Editing a minibinder against an S1 motif domain

The starting design was a helical minibinder of 91 residues, set against an S1 motif domain-containing protein from an Acidobacteriota bacterium. All structures and binding effects described here came from computation, and none was measured.

Target sequence: MEWKKVKFMQDRVGEDFDGLIVSVTKFGLFVELTDLFVEGLVPLGTLTDDRYTYHENTRQIIGQRSRKTYSLGQRVRVIVDRIDPVEKKIQFALLEEEERSTLRAKKKK

Starting binder sequence: SDEEYREAFREKAEELERIRESAAREVEAASPAARADLQDEYEDFQENARNMLAEIRGERNPRVALVLLLRAARNYEDERDEIIERLRALD

Backbone model:
């Protein structure tokens, strides 16, 4: 099952999907895609819009300047970044409205 | 298309370089006292920006690379503006 999902996602690198934060750790956000039941990691280092730290007591990732907070159960949009077929791991990047607006404008032209 | 994302990435990266260079000129033109107060913070800002850009340029998927750069650009621009505001307040 996990192997089949990894294979399916190999053709979808660069595509974006709706997901749900299912775990928050010091490594980043584990996100499950709502329609595909595929899980992957948004690494902490890919949250480049602030300096984010993991807060163990609350199990949240919080931006130091913006106070932007990521928690279990939040709905997010992610883009498929890469897939490690050997370790069967999927990496996502977070895609927010500001980036989506810019990407839509480029697609138009 | 991948080519359009790569072009947008290049344009945005060039914009961030121009902002970094402009900030450098403002810091160099400031009074010695103001510059000394902010020197360590400004140098950290410059180093972090270069390292972030280098890591983002290593991203092979051009759509993902652009997303990471756009996110980084918001933080970069805010930090630059904060540094310049503090610099001007010291004068």

The binder lay on the target mainly through its third helix. There, V64 rested against target I79 and D81, V67 against target L95, E99 and L103, and L68 against target T46. Binder R71 and R74 formed salt bridges with an acidic patch around target D49, E96 and E99. From the first helix, binder Y5 reached target L103, and from the second, M52 met target T48.

The first round tried E4K+V67A+A72L, and the binder was predicted to bind far less avidly. No reliable pose emerged. Alanine would fill less of the space V67 had occupied, and leucine might crowd the spot where the binder's backbone hydrogen-bonded to target T48. Binder E4 had only grazed the target. Since the edits came together, none could be singled out.

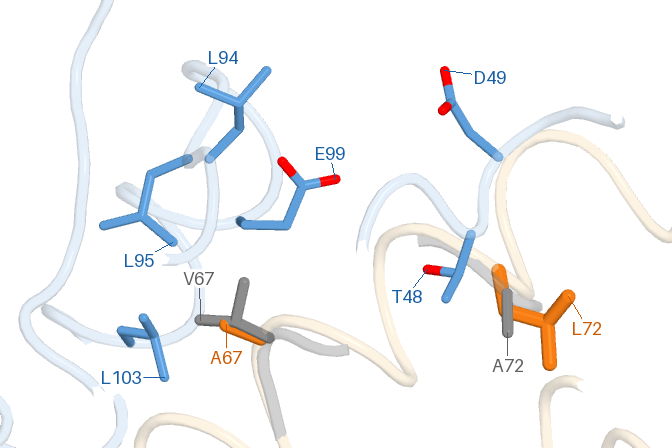
V67A and A72L near target T48, L95, E99 and L103, with old side chains in gray, new ones in orange and target residues in blue. Throughout, dashed lines are the polar contacts of just the one model drawn; the text counts only contacts that most of the models share.

The V67D variant bound much worse in the prediction, again without a dependable pose. Valine had sat against target L95 and L103 and beside target E99. An aspartate there would probably pay both for burying a charge among leucines and for approaching another carboxylate.

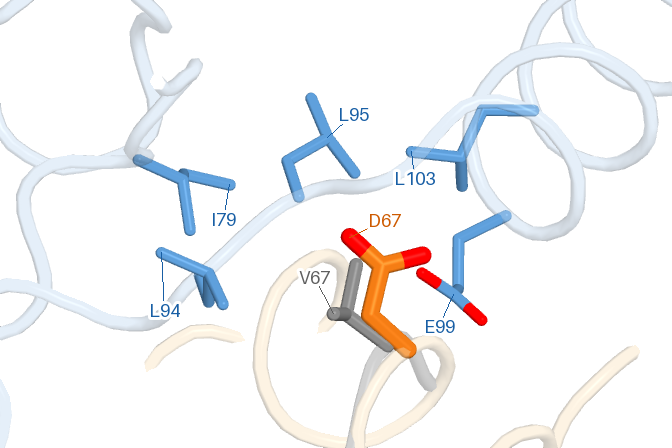
V67D, laid onto the earlier design's pose, with target I79, L95, E99 and L103.

Next came A49T+M52I+L70E, which gave no real shift in predicted binding. Binder position 49 stayed off the interface, I52 lost the methionine's contact with target T48, and E70 gave up target E99 and only brushed T102. A new salt bridge from binder R60 to target D81 may have offset these losses. The starting design was kept.

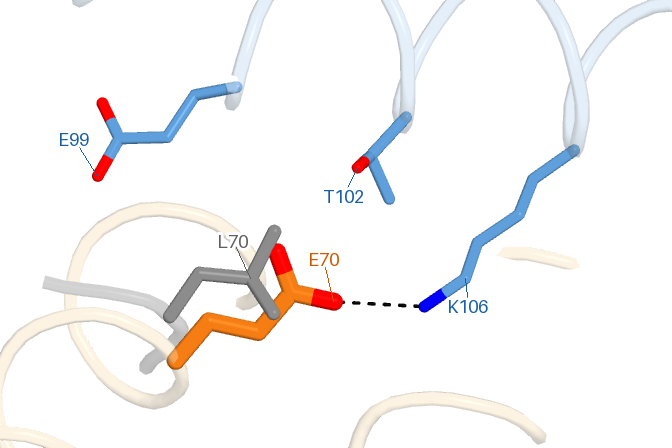
L70E with target E99, T102 and K106.

With A73V, the binder was expected to bind more avidly. Neither side chain made steady contact with the target, and a few neighboring contacts were actually lost, so the interface did not explain the gain. Valine might have altered the binder's own packing, but that is conjecture. This became the best design so far.

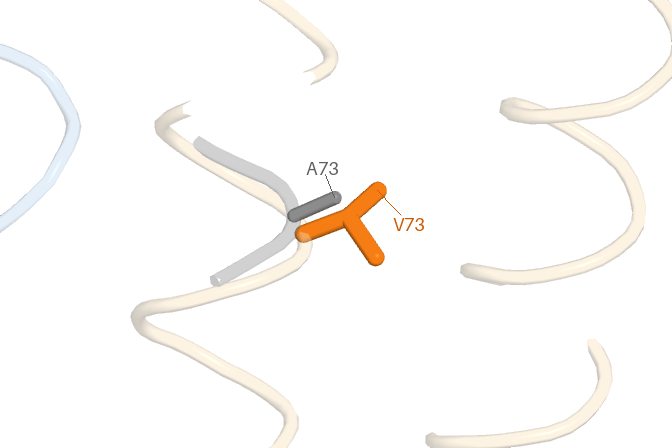
A73V, with no target residue close enough to be drawn.

The R71H variant was predicted to bind far worse and found no convincing pose. The arginine had lain against target T48 and formed salt bridges with target D49 and E99. Histidine is shorter and mostly uncharged at neutral pH, so it presumably could neither span the acidic patch nor balance its charge.

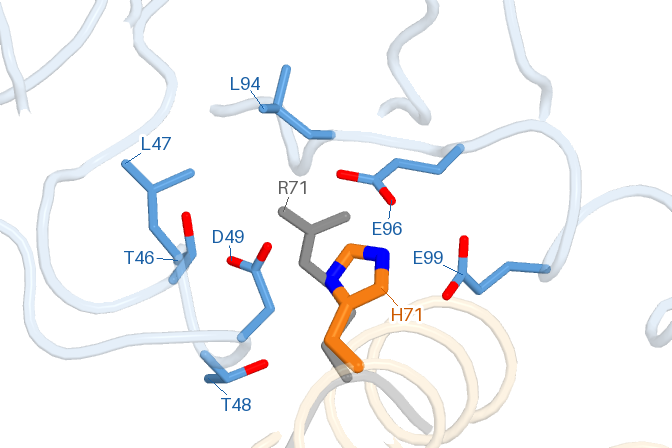
R71H with target T48, D49, E96 and E99.

Introducing N48H brought an improvement in modelled binding. The asparagine, on the binder's second helix, had made no steady contact, whereas histidine packed against target R51, and binder D44 gained a salt bridge to the same arginine. An imidazole ring can lie against a guanidinium group, and it seems to have extended the interface here. N48H was carried forward alongside A73V.

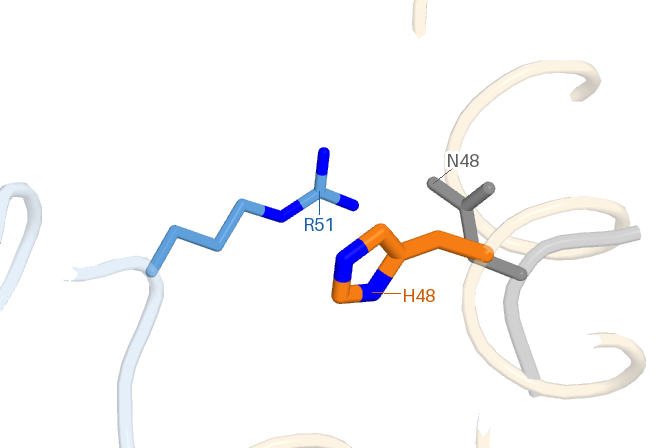
N48H with target R51.

With I56V+L68I+R71V, predicted binding fell steeply. Binder V56 lost a marginal contact with target T48, while I68 kept the leucine's contacts and also packed against T48. V71 still touched target D49 and E99, but the arginine's salt bridges were gone. Given the R71H result, the lost charge was the likeliest cause, though this round did not isolate it.

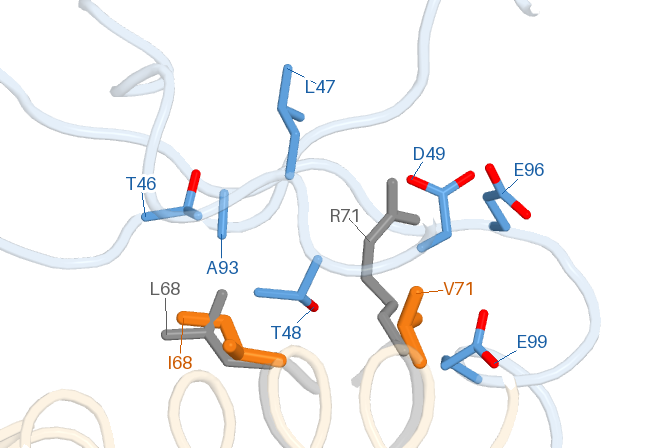
R71V and L68I with target T46, T48, D49, E96 and E99.

The Y5L+E59R+N75K variant was also computed to bind much worse. Binder L5 kept target K106 but lost L103. R59 turned a repulsion from target D81 into a salt bridge, yet came close to the positive target R82. K75 traded the asparagine's contacts with target D49, D50 and R65 for T48, and the binder's second helix let go of target R51. The loss of that recently gained patch may have outweighed the new salt bridge.

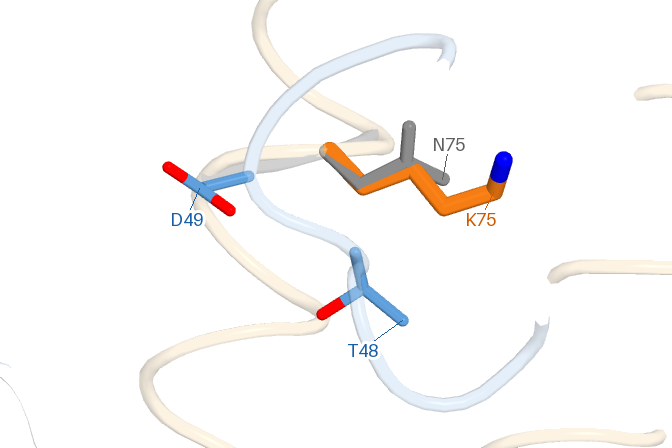
N75K with target T48 and D49, the old binder laid onto the new pose.

Introducing V67M produced a large decline in predicted binding. Methionine retained target L103 but lost L95 and E99, and binder Y5 slipped off L103. As with aspartate, a replacement for valine fared badly, this time a nonpolar one, which suggested that the site demanded a compact shape as well as hydrophobic character.

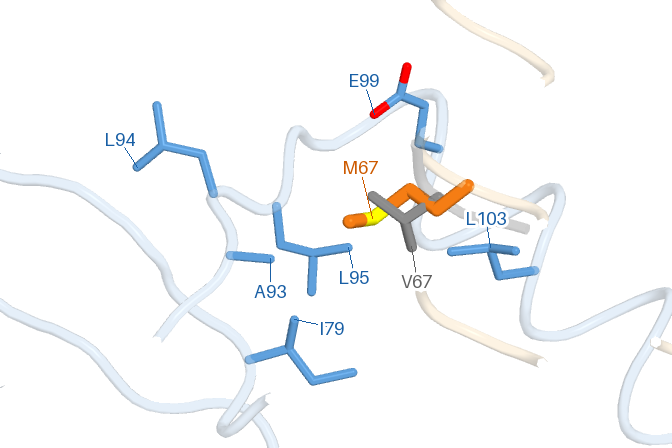
V67M with target L95, E99 and L103.

With V64I, the binder was predicted to bind less avidly. Isoleucine met the same target residues as valine, I79 and D81, but neighboring binder R63 came off I79, even as binder E59 gained a salt bridge to target R82. The added methylene probably disturbed an already snug fit.

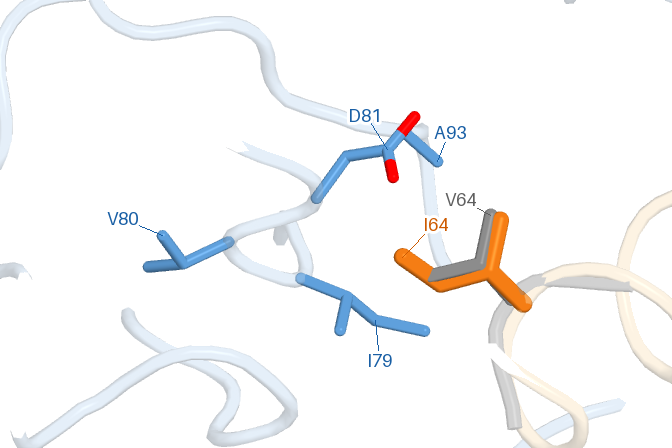
V64I with target I79, V80, D81 and A93.

The A8W variant bound about as well as the best design so far in the model. Alanine had hardly reached target K106, while tryptophan spread across target T102, L103 and K106. However, binder Y5 lost L103 and K106, and binder V67 lost L103. The big ring apparently replaced existing packing instead of adding to it, and it was not kept.

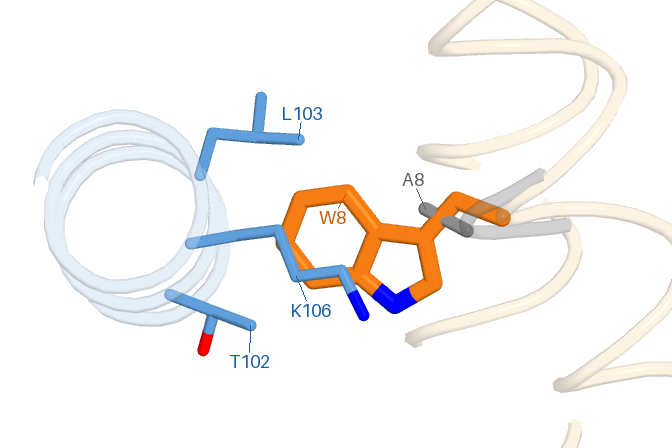
A8W with target T102, L103 and K106.

Introducing R63Q+N75G+D78K gave an improvement in predicted binding. Binder Q63 lost the salt bridge to target D16, but kept the hydrogen bond to the backbone of target G14 and packed against G14 and I79. G75 and K78 both gave up contact with target R65. Elsewhere, binder I56 settled onto target T48 and binder N61 hydrogen-bonded to the backbone of target D81. The binder may have seated better overall, although no single edit could be credited. All three were carried forward.

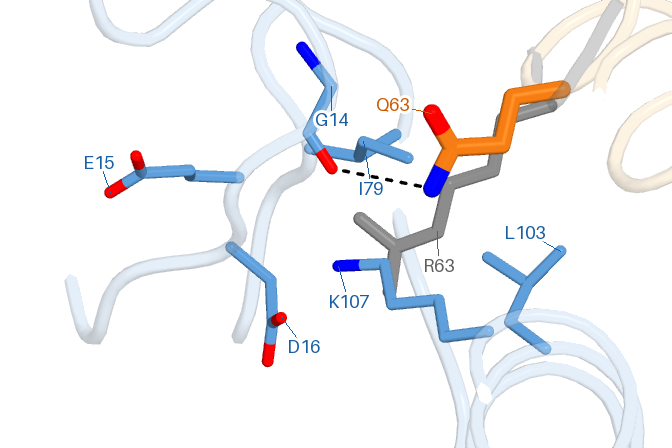
R63Q with target G14, D16 and I79.

With E4D+H48Y+L70N, binding was expected to weaken. Binder position 4 remained peripheral. Y48 stayed on target R51 and added hydrogen bonds to the backbone of target T48 and D50, but binder D44 exchanged its salt bridge to R51 for a backbone hydrogen bond. N70 lost the leucine's packing against target E99 and scarcely met T102. Either loss could have contributed.

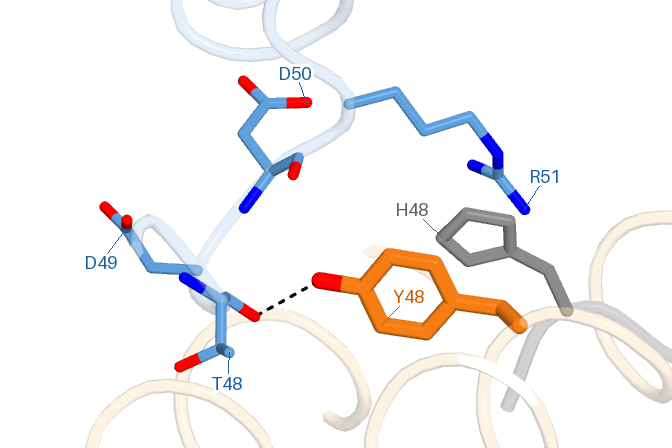
H48Y with target T48, D49, D50 and R51.

The Y5M+D44K+E59I variant bound worse in the prediction. Binder M5 preserved the contacts with target L103 and K106, and I59 removed the repulsion from target D81 without making a contact of its own. K44 broke the salt bridge to target R51, a plausible cost, and binder Q63 lost its hydrogen bond to target G14.

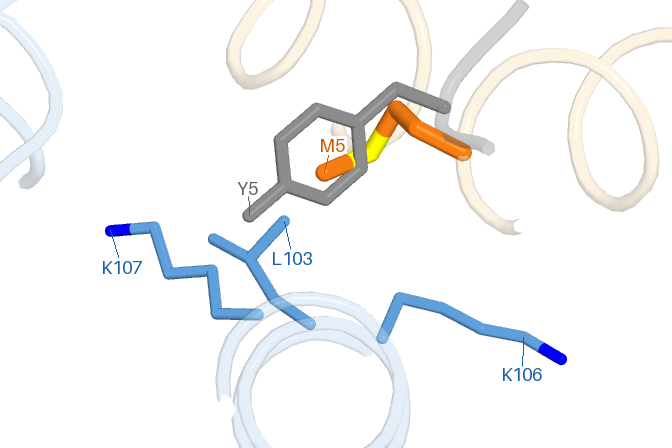
Y5M with target L103, K106 and K107.

Introducing I56L+L70E+G75D led to a sharp drop in computed binding. Binder L56 lost target T48, and E70 lost target E99 and T102. D75 gained a salt bridge to target R65 but lay against the acidic target D49. L70E had been tolerated earlier in different company, so it could not simply be blamed; the lost packing and the added negative charge near an acidic surface may have acted together.

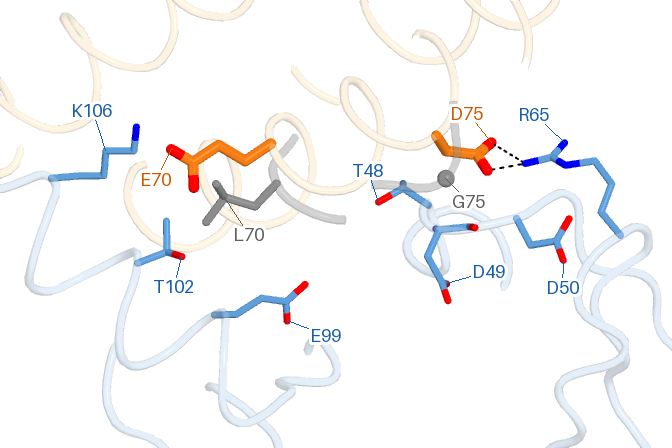
G75D and L70E with target D49, R65, E99 and T102.

With V64K, the binder was predicted to bind far less avidly. Lysine formed a salt bridge with target D81, but it abandoned target I79 and approached the like charge of target R82. Binder N61 also lost its hydrogen bond to the D81 backbone. Together with V64I, this suggested that valine's close fit was worth more than extra bulk or an ion pair.

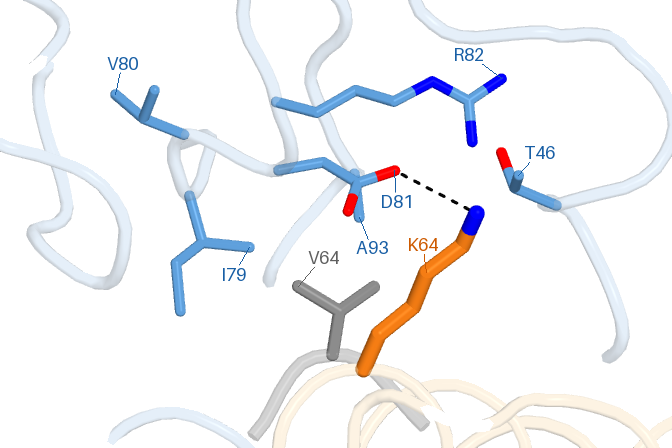
V64K with target I79, D81 and R82.

The best design overall therefore carried N48H+R63Q+A73V+N75G+D78K. It was predicted to bind far better than the starting design, and its interface was modelled with confidence. In that model, binder E41, E79 and E82 formed salt bridges with target R65, the residue that positions 75 and 78 had released.

Final binder sequence: SDEEYREAFREKAEELERIRESAAREVEAASPAARADLQDEYEDFQEHARNMLAEIRGERNPQVALVLLLRAVRGYEKERDEIIERLRALD

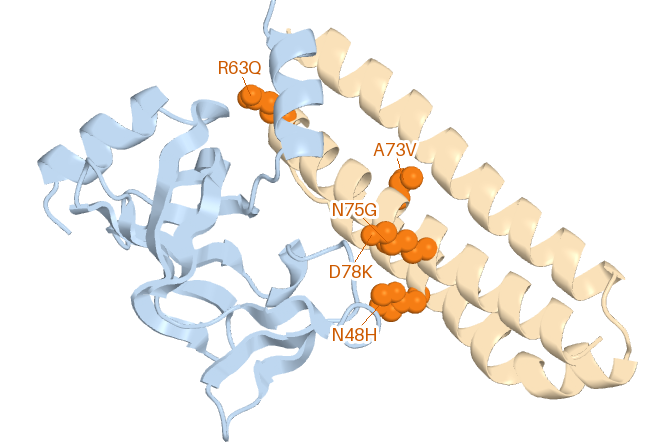
The final complex, with the target in pale blue, the binder in pale orange and the side chains that differ from the start as orange spheres.

For this target, the predictions favor an interface carried by the binder's third helix, with a compact valine at 64 against target I79, another at 67 against target L95 and L103, and an arginine at 71 reaching target D49, E96 and E99. Around that core, they favor histidine at binder 48 against target R51 and valine at binder 73, the latter for reasons the contacts did not reveal. Glutamine at 63, glycine at 75 and lysine at 78 are supported only as a set. Binder D44 beside target R51, I56 on target T48 and L70 on target T102 look worth keeping, though none was tested alone.

The predictions disfavor larger or charged side chains at binder 64 and 67, and the loss of the long positive side chain at 71. They also gave no reward for bulk that displaced neighboring contacts, or for a new salt bridge that came at the expense of close packing.